# An antibody Fv against a Paenibacillus RidA family protein

The starting design was an antibody Fv for which modeling found no reliable placement on its target, a RidA family protein from Paenibacillus. All structures and binding effects here were computed, and none was tested by experiment.

Target: MLRKFNPSGMVSSDIYHHGVEVTASQRMLFISGQVGIGPDGIPGKDIWQQTELAINNLYKVLASADMDANDIVKSTIYLTDEKLLGGFMEAGAGLLPTSPPATTLVIVKALASPDLLVEIEAVAAK

Starting design: VH: QVQLVQSGAEVKKPGSSVKVSCKASGYTKTDKFTHWVRQAPGQGLEWMGVIFRGMNVQDYNQRFKGRVTITADESTSTAYMELSSLRSEDTAVYYCARRNKKNLALAYWGQGTLVTVSS VL: DIVMTQTPLSLSVTPGQPASISCRSSRSVVNVFGENRLHWYLQKPGQSPQLLIYKASERDIGVPDRFSGSGSGTDFTLKISRVEAEDVGVYYCSQFISYPRTFGQGTKLEIK

Structure prediction before any mutation:
Amino acid sequence: MLRKFNPSGMVSSDIYHHGVEVTASQRMLFISGQVGIGPDGIPGKDIWQQTELAINNLYKVLASADMDANDIVKSTIYLTDEKLLGGFMEAGAGLLPTSPPATTLVIVKALASPDLLVEIEAVAAK
Amino acid sequence: QVQLVQSGAEVKKPGSSVKVSCKASGYTKTDKFTHWVRQAPGQGLEWMGVIFRGMNVQDYNQRFKGRVTITADESTSTAYMELSSLRSEDTAVYYCARRNKKNLALAYWGQGTLVTVSS
Amino acid sequence: DIVMTQTPLSLSVTPGQPASISCRSSRSVVNVFGENRLHWYLQKPGQSPQLLIYKASERDIGVPDRFSGSGSGTDFTLKISRVEAEDVGVYYCSQFISYPRTFGQGTKLEIK
Repeated sequence: MLRKFNPSGMVSSDIYHHGVEVTASQRMLFISGQVGIGPDGIPGKDIWQQTELAINNLYKVLASADMDANDIVKSTIYLTDEKLLGGFMEAGAGLLPTSPPATTLVIVKALASPDLLVEIEAVAAK
Repeated sequence: QVQLVQSGAEVKKPGSSVKVSCKASGYTKTDKFTHWVRQAPGQGLEWMGVIFRGMNVQDYNQRFKGRVTITADESTSTAYMELSSLRSEDTAVYYCARRNKKNLALAYWGQGTLVTVSS
Repeated sequence: DIVMTQTPLSLSVTPGQPASISCRSSRSVVNVFGENRLHWYLQKPGQSPQLLIYKASERDIGVPDRFSGSGSGTDFTLKISRVEAEDVGVYYCSQFISYPRTFGQGTKLEIK
């Protein structure tokens, strides 16, 4: 069971909850960082394509464990440039759950390859 | 329902700046994206940029090359678009718009603000 | 930038007759999930633009069923099965696949 909450008086957001409490969970899934690469091994051309690919890859991992996006407890998002943030948020808005997990987003100098713009890692529980 | 109310028409001289406001009114909203689109007289629509207020992040059409600045004031639910170094070709109606969360299209539009740039 | 090209730029239609507007994009506007990020707007005289069709084929709430959208990839069509007087205005297609967001030149619809 997941309880998502924001303490009274704290700033709220559409992209995270301040906390997600897990109780009476039977399974936990730790998900490696998913990047914007399609089945052909080719990175998406821009932040929009890469965000969509990374989310799709994340959902494939969840489905393999009989989970969905609502089972995500914690997500960490890595972008390689602050200028990518608007495109990431727009590309993800219709694809990510309306009840977001506990979320950290950071800007990093690089990912494993210079062509990669975004990486999403997650922890889920059911 | 979201309603977007913009500031009134303005007349400006070349080289000056204009700041147009766009207030969301009627009730509490979670839509954080406010887009700006302009329309010169007798011409089509031109996207200027967007702000994501939740993280104070902007993206701009490079055609404006740093002349446009989009900001927001969360305490008043108001977004602002400032266009500097005005030219006569900047004469246009300026719209703010917000997306529908489900279909991601610009479903909510302000009434428009006419900005006239004349010597 | 993705260039959106509309044809025709002007239509003059007898009430009750059909109308058809084409929109072509310089690059695909389909996302990785197969969604066409192509929207249609109507700007009636003296009004702000209003959404008609989203994602190429879906009517917005309150849009009459005489409006329909079709197409995929780079080639899209808006059809009005029976034009009415209230349909007068300028129709725009727009892509929402990348920044900058871009619009077609507009198609002005008039009644004969």

Binder residues are marked HC (heavy chain) or LC (light chain), and unmarked residues belong to the target. Numbering is sequential along each chain. Each mutant was made from, and compared with, the best design so far.

## LC Ser98 to Lys

With LC Ser98 to Lys, in CDR-L3, predicted affinity rose sharply. The Fv now took a defined position, with the lysine forming a salt bridge to Asp46 and lying against Trp48. Its long hydrocarbon stem and charged tip probably suited this pairing of aromatic ring and acid. The mutation was kept.

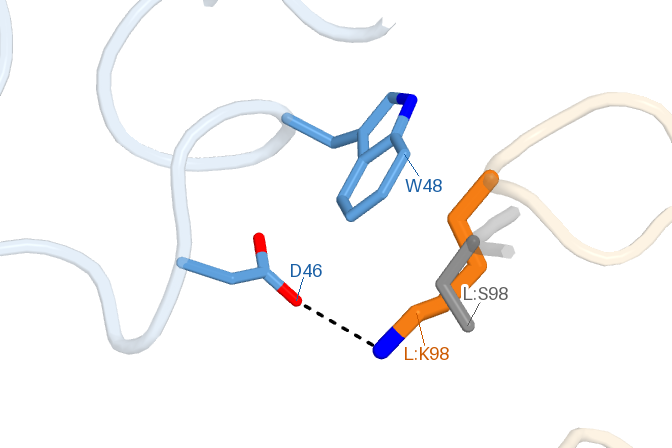
LC Ser98 to Lys beside Asp46 and Trp48, with the old side chain gray, the new one orange and target residues blue. In every panel, a dashed line is a polar contact in that particular model; the description keeps to bonds found in a majority of the models.

## HC Phe52 to Ile

HC Phe52 to Ile, in CDR-H2, was predicted to be harmless but no improvement. Both side chains rested against Met89, suggesting that this contact did not require a ring. Phenylalanine stayed.

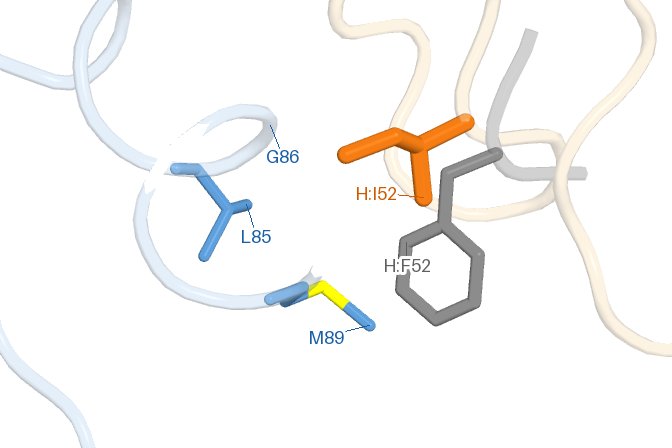
HC Phe52 to Ile near Leu85, Gly86 and Met89.

## LC Val32 to Asn

The calculation disfavored LC Val32 to Asn, in CDR-L1. Valine had touched Glu52, Leu53 and Asn56 along a helix. Asparagine kept the backbone hydrogen bond to Glu52 and added another, but lost Leu53 and Asn56. Nonpolar packing apparently mattered more, and valine was retained.

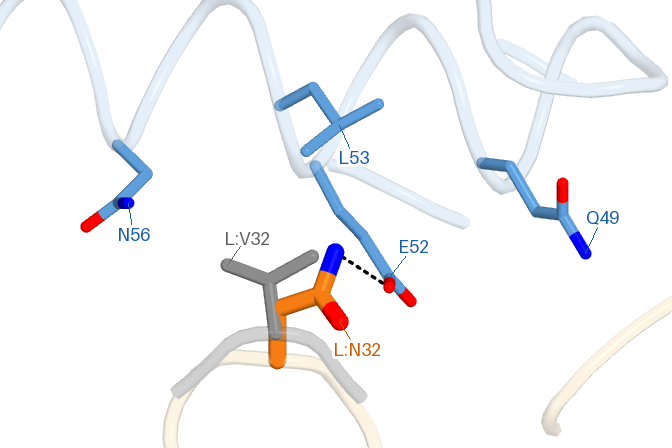
LC Val32 to Asn near Gln49, Glu52, Leu53 and Asn56.

## HC Asp31 to Ala, Val57 to Ile and Arg99 to Leu

This mutant was predicted to bind worse and was dropped. HC Ala31 grazed Asp14 and HC Ile57 met Leu85, as their predecessors had. In CDR-H3, HC Leu99 gave up the salt bridge to Glu90, although HC Phe33 and HC His35 gained contacts with that acid. The lost charge pair was a plausible but unisolated cause.

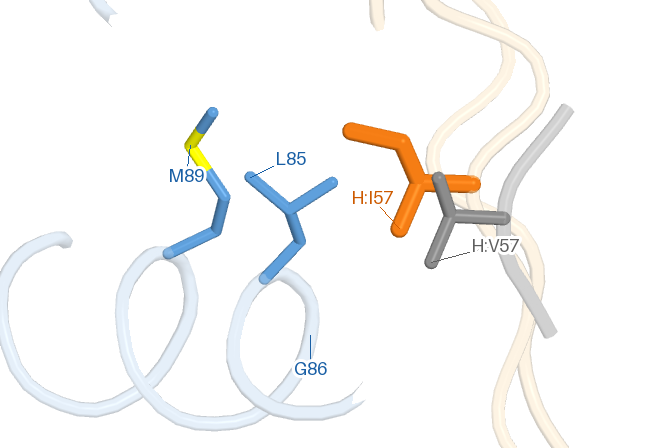
HC Val57 to Ile near Leu85, Gly86 and Met89.

## LC Phe33 to Trp

Predicted affinity fell steeply with LC Phe33 to Trp, in CDR-L1. Phenylalanine had sat among Ile55, Asn56, Tyr59 and Leu95, a largely hydrophobic patch. Tryptophan kept these neighbors and added Glu52, so lost contacts could not explain the result. The larger ring may have fitted poorly, and it was rejected.

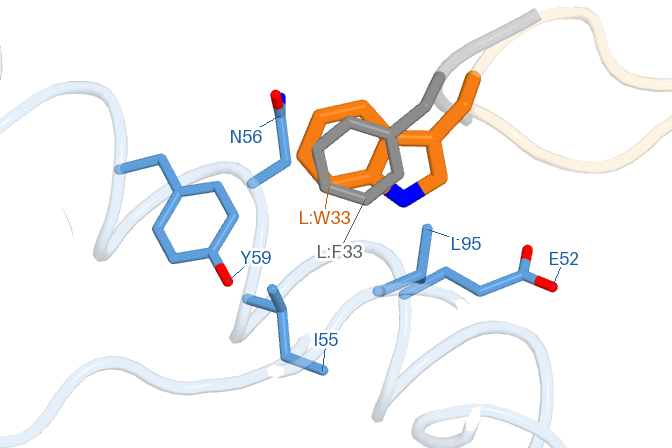
LC Phe33 to Trp among Glu52, Ile55, Asn56, Tyr59 and Leu95.

## HC Phe33 to Leu and Lys101 to Tyr, with LC Phe33 to Trp

Together these mutations made binding far less likely, by the model, and were discarded. The Fv had no dependable placement. Previously, HC Phe33 had touched Met89 and HC Lys101 had paired with Asp14. LC Trp33 had already been harmful alone, leaving the HC mutations' share uncertain.

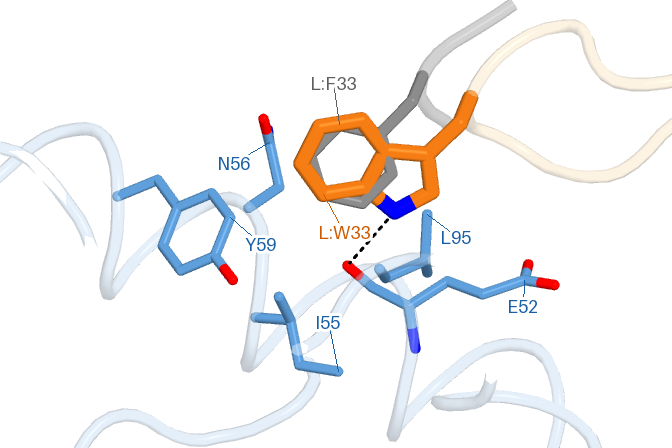
LC Phe33 to Trp with Glu52, Ile55, Asn56, Tyr59 and Leu95.

## HC Phe52 to Tyr and Met55 to Trp, with LC Phe96 to Tyr

Predicted affinity hardly moved with this combination, which was not kept. HC Tyr52 still met Met89. HC Trp55, also in CDR-H2, held Leu85 and traded Met89 for Ile15 and Leu105. LC Tyr96 remained at the fringe of Glu90, while LC Tyr99 lost its hydrogen bond to that residue. The extra bulk seemed tolerated.

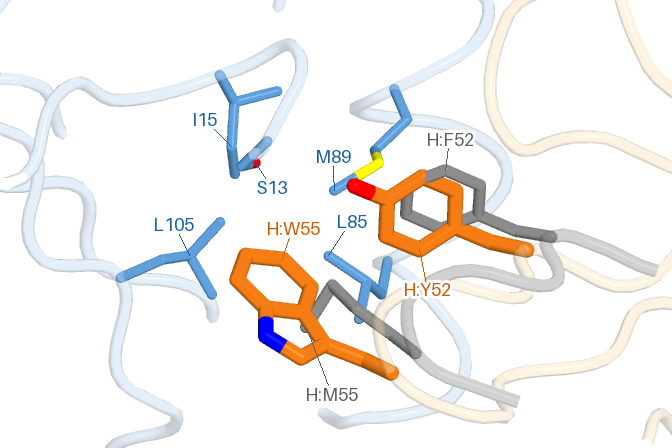
HC Met55 to Trp and Phe52 to Tyr near Ser13, Ile15, Leu85, Met89 and Leu105.

## HC Met55 to Arg, with LC Asn31 to Leu and Phe33 to Asn

The calculation strongly disfavored this mutant, and it was set aside. No trustworthy complex emerged. HC Met55 had covered Leu85 and Met89, LC Asn31 had touched Glu52, and LC Phe33 had occupied the patch around Ile55. Polar replacements at two hydrophobic contacts may have been responsible, though neither was tried alone.

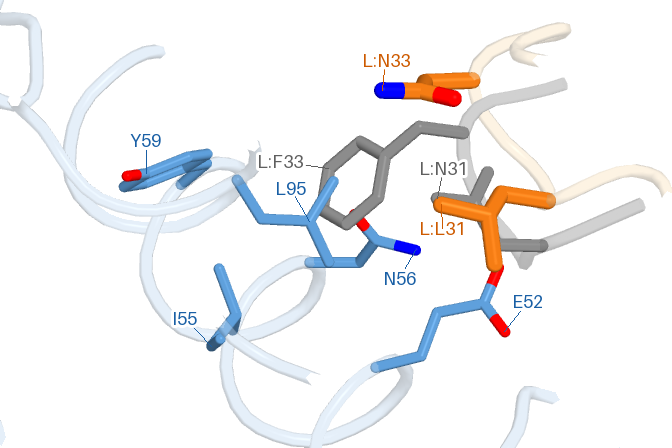
LC Phe33 to Asn and Asn31 to Leu with Glu52, Ile55, Asn56, Tyr59 and Leu95.

## LC Tyr99 to Phe

LC Tyr99 to Phe, in CDR-L3, was predicted to be helpful and was carried forward. The ring stayed against Trp48 and Glu90 and gained Gly86, while the hydrogen bond to Glu90 disappeared. That bond was evidently dispensable, though the contacts did not fully explain the gain.

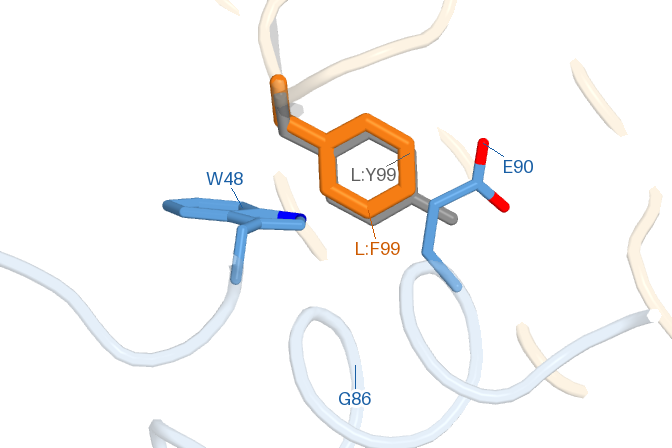
LC Tyr99 to Phe beside Trp48, Gly86 and Glu90.

## HC Phe33 to Thr, with LC Ile97 to Leu and Phe99 to His

Predicted affinity rose with these mutations, and all were kept. In CDR-H1, HC Thr33 let go of Met89. LC Leu97, like isoleucine, only brushed Trp48 and Glu52, while LC His99 held Trp48 and Glu90 but not Gly86. Elsewhere, HC Phe52 gained Gly86 and Glu90, HC Lys32 reached Asp14, and LC Arg37 lost its hydrogen bond to the Ala93 backbone. The interface may have settled more favorably, but no single mutation could be credited.

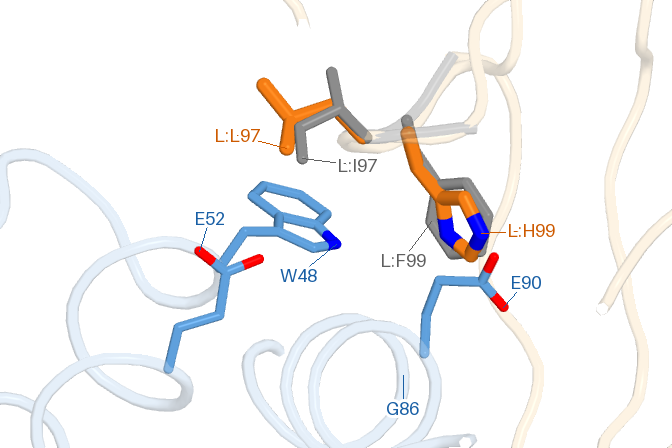
LC Phe99 to His and Ile97 to Leu near Trp48, Glu52, Gly86 and Glu90.

## HC Asn103 to Ser

The calculation was indifferent to HC Asn103 to Ser, in CDR-H3. Neither side chain made lasting contact with the target, which probably explained the result. Asparagine remained.

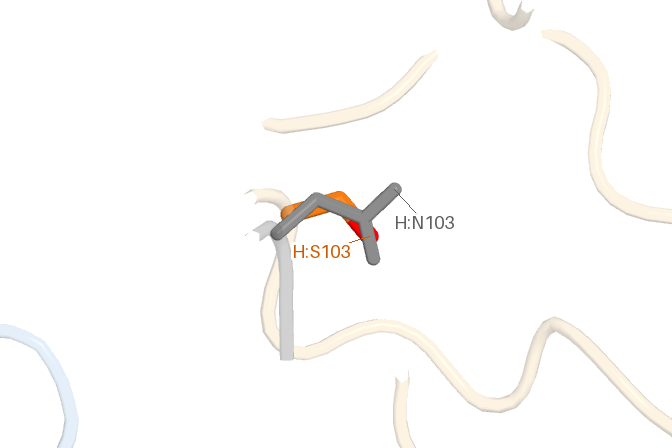
HC Asn103 to Ser, with no target residue near enough to draw.

## LC His99 to Tyr

LC His99 to Tyr left predicted affinity about level. Tyrosine regained Gly86 and the hydrogen bond to Glu90, while HC Phe52 lost touch with Glu90. Again, that bond brought no evident advantage, and histidine stayed.

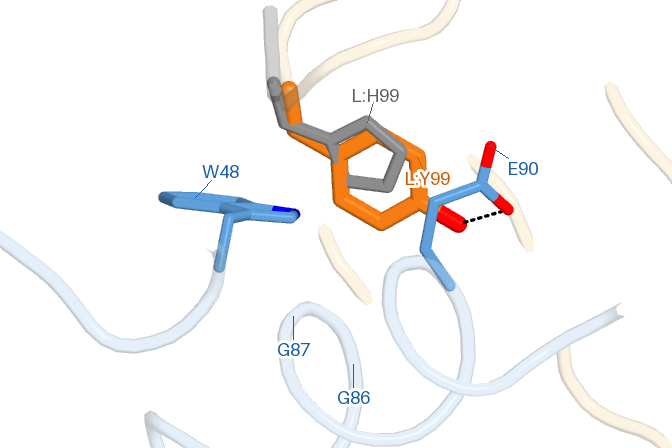
LC His99 to Tyr near Trp48, Gly86, Gly87 and Glu90.

## HC Phe52 to Leu, with LC Arg27 to Leu and Val32 to Thr

This mutant was predicted to bind far worse and was abandoned. HC Leu52 kept Met89 but lost Gly86 and Glu90, and HC Val57 lost Met89. LC Leu27 removed a positive charge near Lys45 but made no lasting contact. LC Thr32, like the earlier asparagine, gained a hydrogen bond to Glu52 and lost Leu53. Reduced packing probably outweighed the gains, although the mutations were not separated.

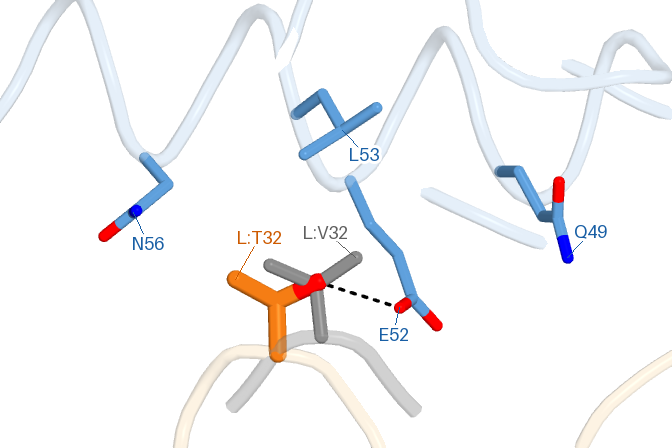
LC Val32 to Thr near Gln49, Glu52, Leu53 and Asn56.

## HC Leu104 to Gly

HC Leu104 to Gly, in CDR-H3, was predicted to be harmful. Removing the side chain ended its contact with Ala93, and HC Val57 lost Met89, although LC Arg37 recovered its bond to the Ala93 backbone. Lost nonpolar contact or a more flexible loop could have accounted for the decline. Leucine was retained.

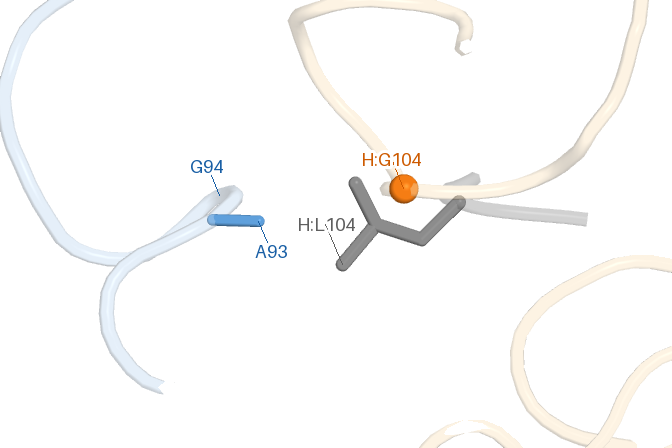
HC Leu104 to Gly beside Ala93 and Gly94.

## HC Gly54 to Glu and Met55 to Leu, with LC Leu97 to Arg and Arg101 to Gly

The calculation favored this combination, and it was adopted. Where glycine had made no stable contact, HC Glu54 touched Ile15 and hydrogen bonded to Ser13 and the Asp14 backbone, despite the nearby like charge. HC Leu55 kept Ile15 but released Met89. LC Arg97 formed a salt bridge to Glu52, while LC Gly101 surrendered one to Glu90, which gained a hydrogen bond from LC His99. The new polar contacts plausibly outweighed the losses, but their separate contributions were unknown.

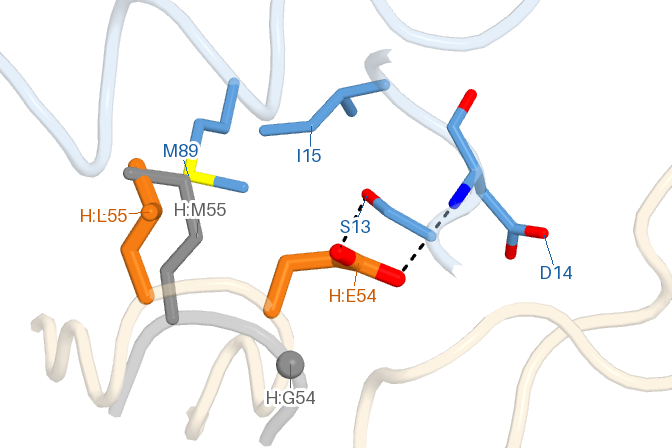
HC Gly54 to Glu and Met55 to Leu near Ser13, Asp14, Ile15 and Met89.

## HC Arg99 to Tyr, with LC Asn31 to Gln, Phe33 to Tyr and Arg37 to Asn

By the model, this mutant was much less likely to bind, and it was rejected. It could not be placed reliably. The replaced residues had supplied a salt bridge to Glu90 (HC Arg99), contact with Glu52 (LC Asn31), the ring beside Ile55 (LC Phe33) and a hydrogen bond to Ala93 (LC Arg37). Any of these changes might have contributed.

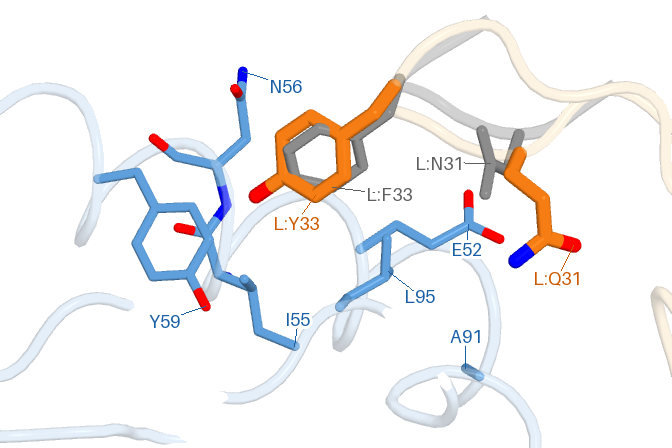
LC Phe33 to Tyr and Asn31 to Gln, laid onto the earlier design's pose, near Glu52, Ile55, Asn56, Tyr59, Ala91 and Leu95.

## The resulting design

The best design overall carried HC Thr33, Glu54 and Leu55 with LC Arg97, Lys98, His99 and Gly101. It was predicted to bind far better than the starting design, through a confidently modeled interface.

Final design: VH: QVQLVQSGAEVKKPGSSVKVSCKASGYTKTDKTTHWVRQAPGQGLEWMGVIFRELNVQDYNQRFKGRVTITADESTSTAYMELSSLRSEDTAVYYCARRNKKNLALAYWGQGTLVTVSS VL: DIVMTQTPLSLSVTPGQPASISCRSSRSVVNVFGENRLHWYLQKPGQSPQLLIYKASERDIGVPDRFSGSGSGTDFTLKISRVEAEDVGVYYCSQFRKHPGTFGQGTKLEIK

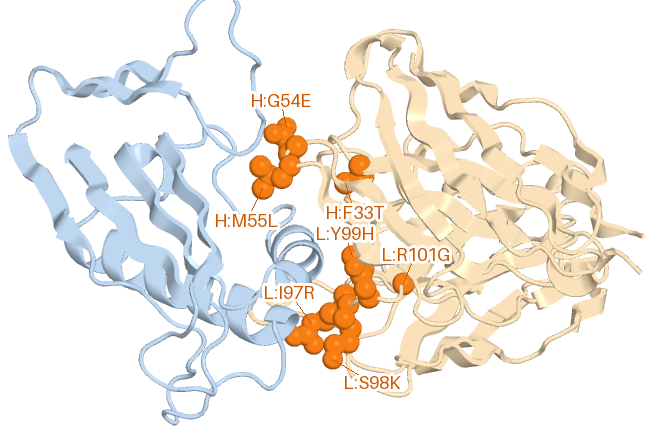
The final complex, with the target pale blue, the binder pale orange and side chains that differ from the start as orange spheres.

## What the target wants

The predictions favored positive side chains facing the target's acids. The clearest case was LC Lys98 at Asp46 and Trp48, joined by LC Arg97 at Glu52 and HC Arg99 at Glu90.

They also favored well-fitted nonpolar groups: LC Val32 against Leu53, LC Phe33 among Ile55, Tyr59 and Leu95, and HC Leu104 over Ala93 and Gly94. Hydrophobic residues at HC 52, 55 and 57 covered Ile15, Leu85 and Met89, with some latitude in shape. LC 99 accepted several rings between Trp48 and Glu90, and HC Glu54 offered hydrogen bonds to the Ser13 loop.

The calculations argued against replacing LC Phe33, putting a polar residue at LC 32 or stripping the side chain from HC 104. Removing the charge at HC 99 was also suspect, though it was tried only in combinations.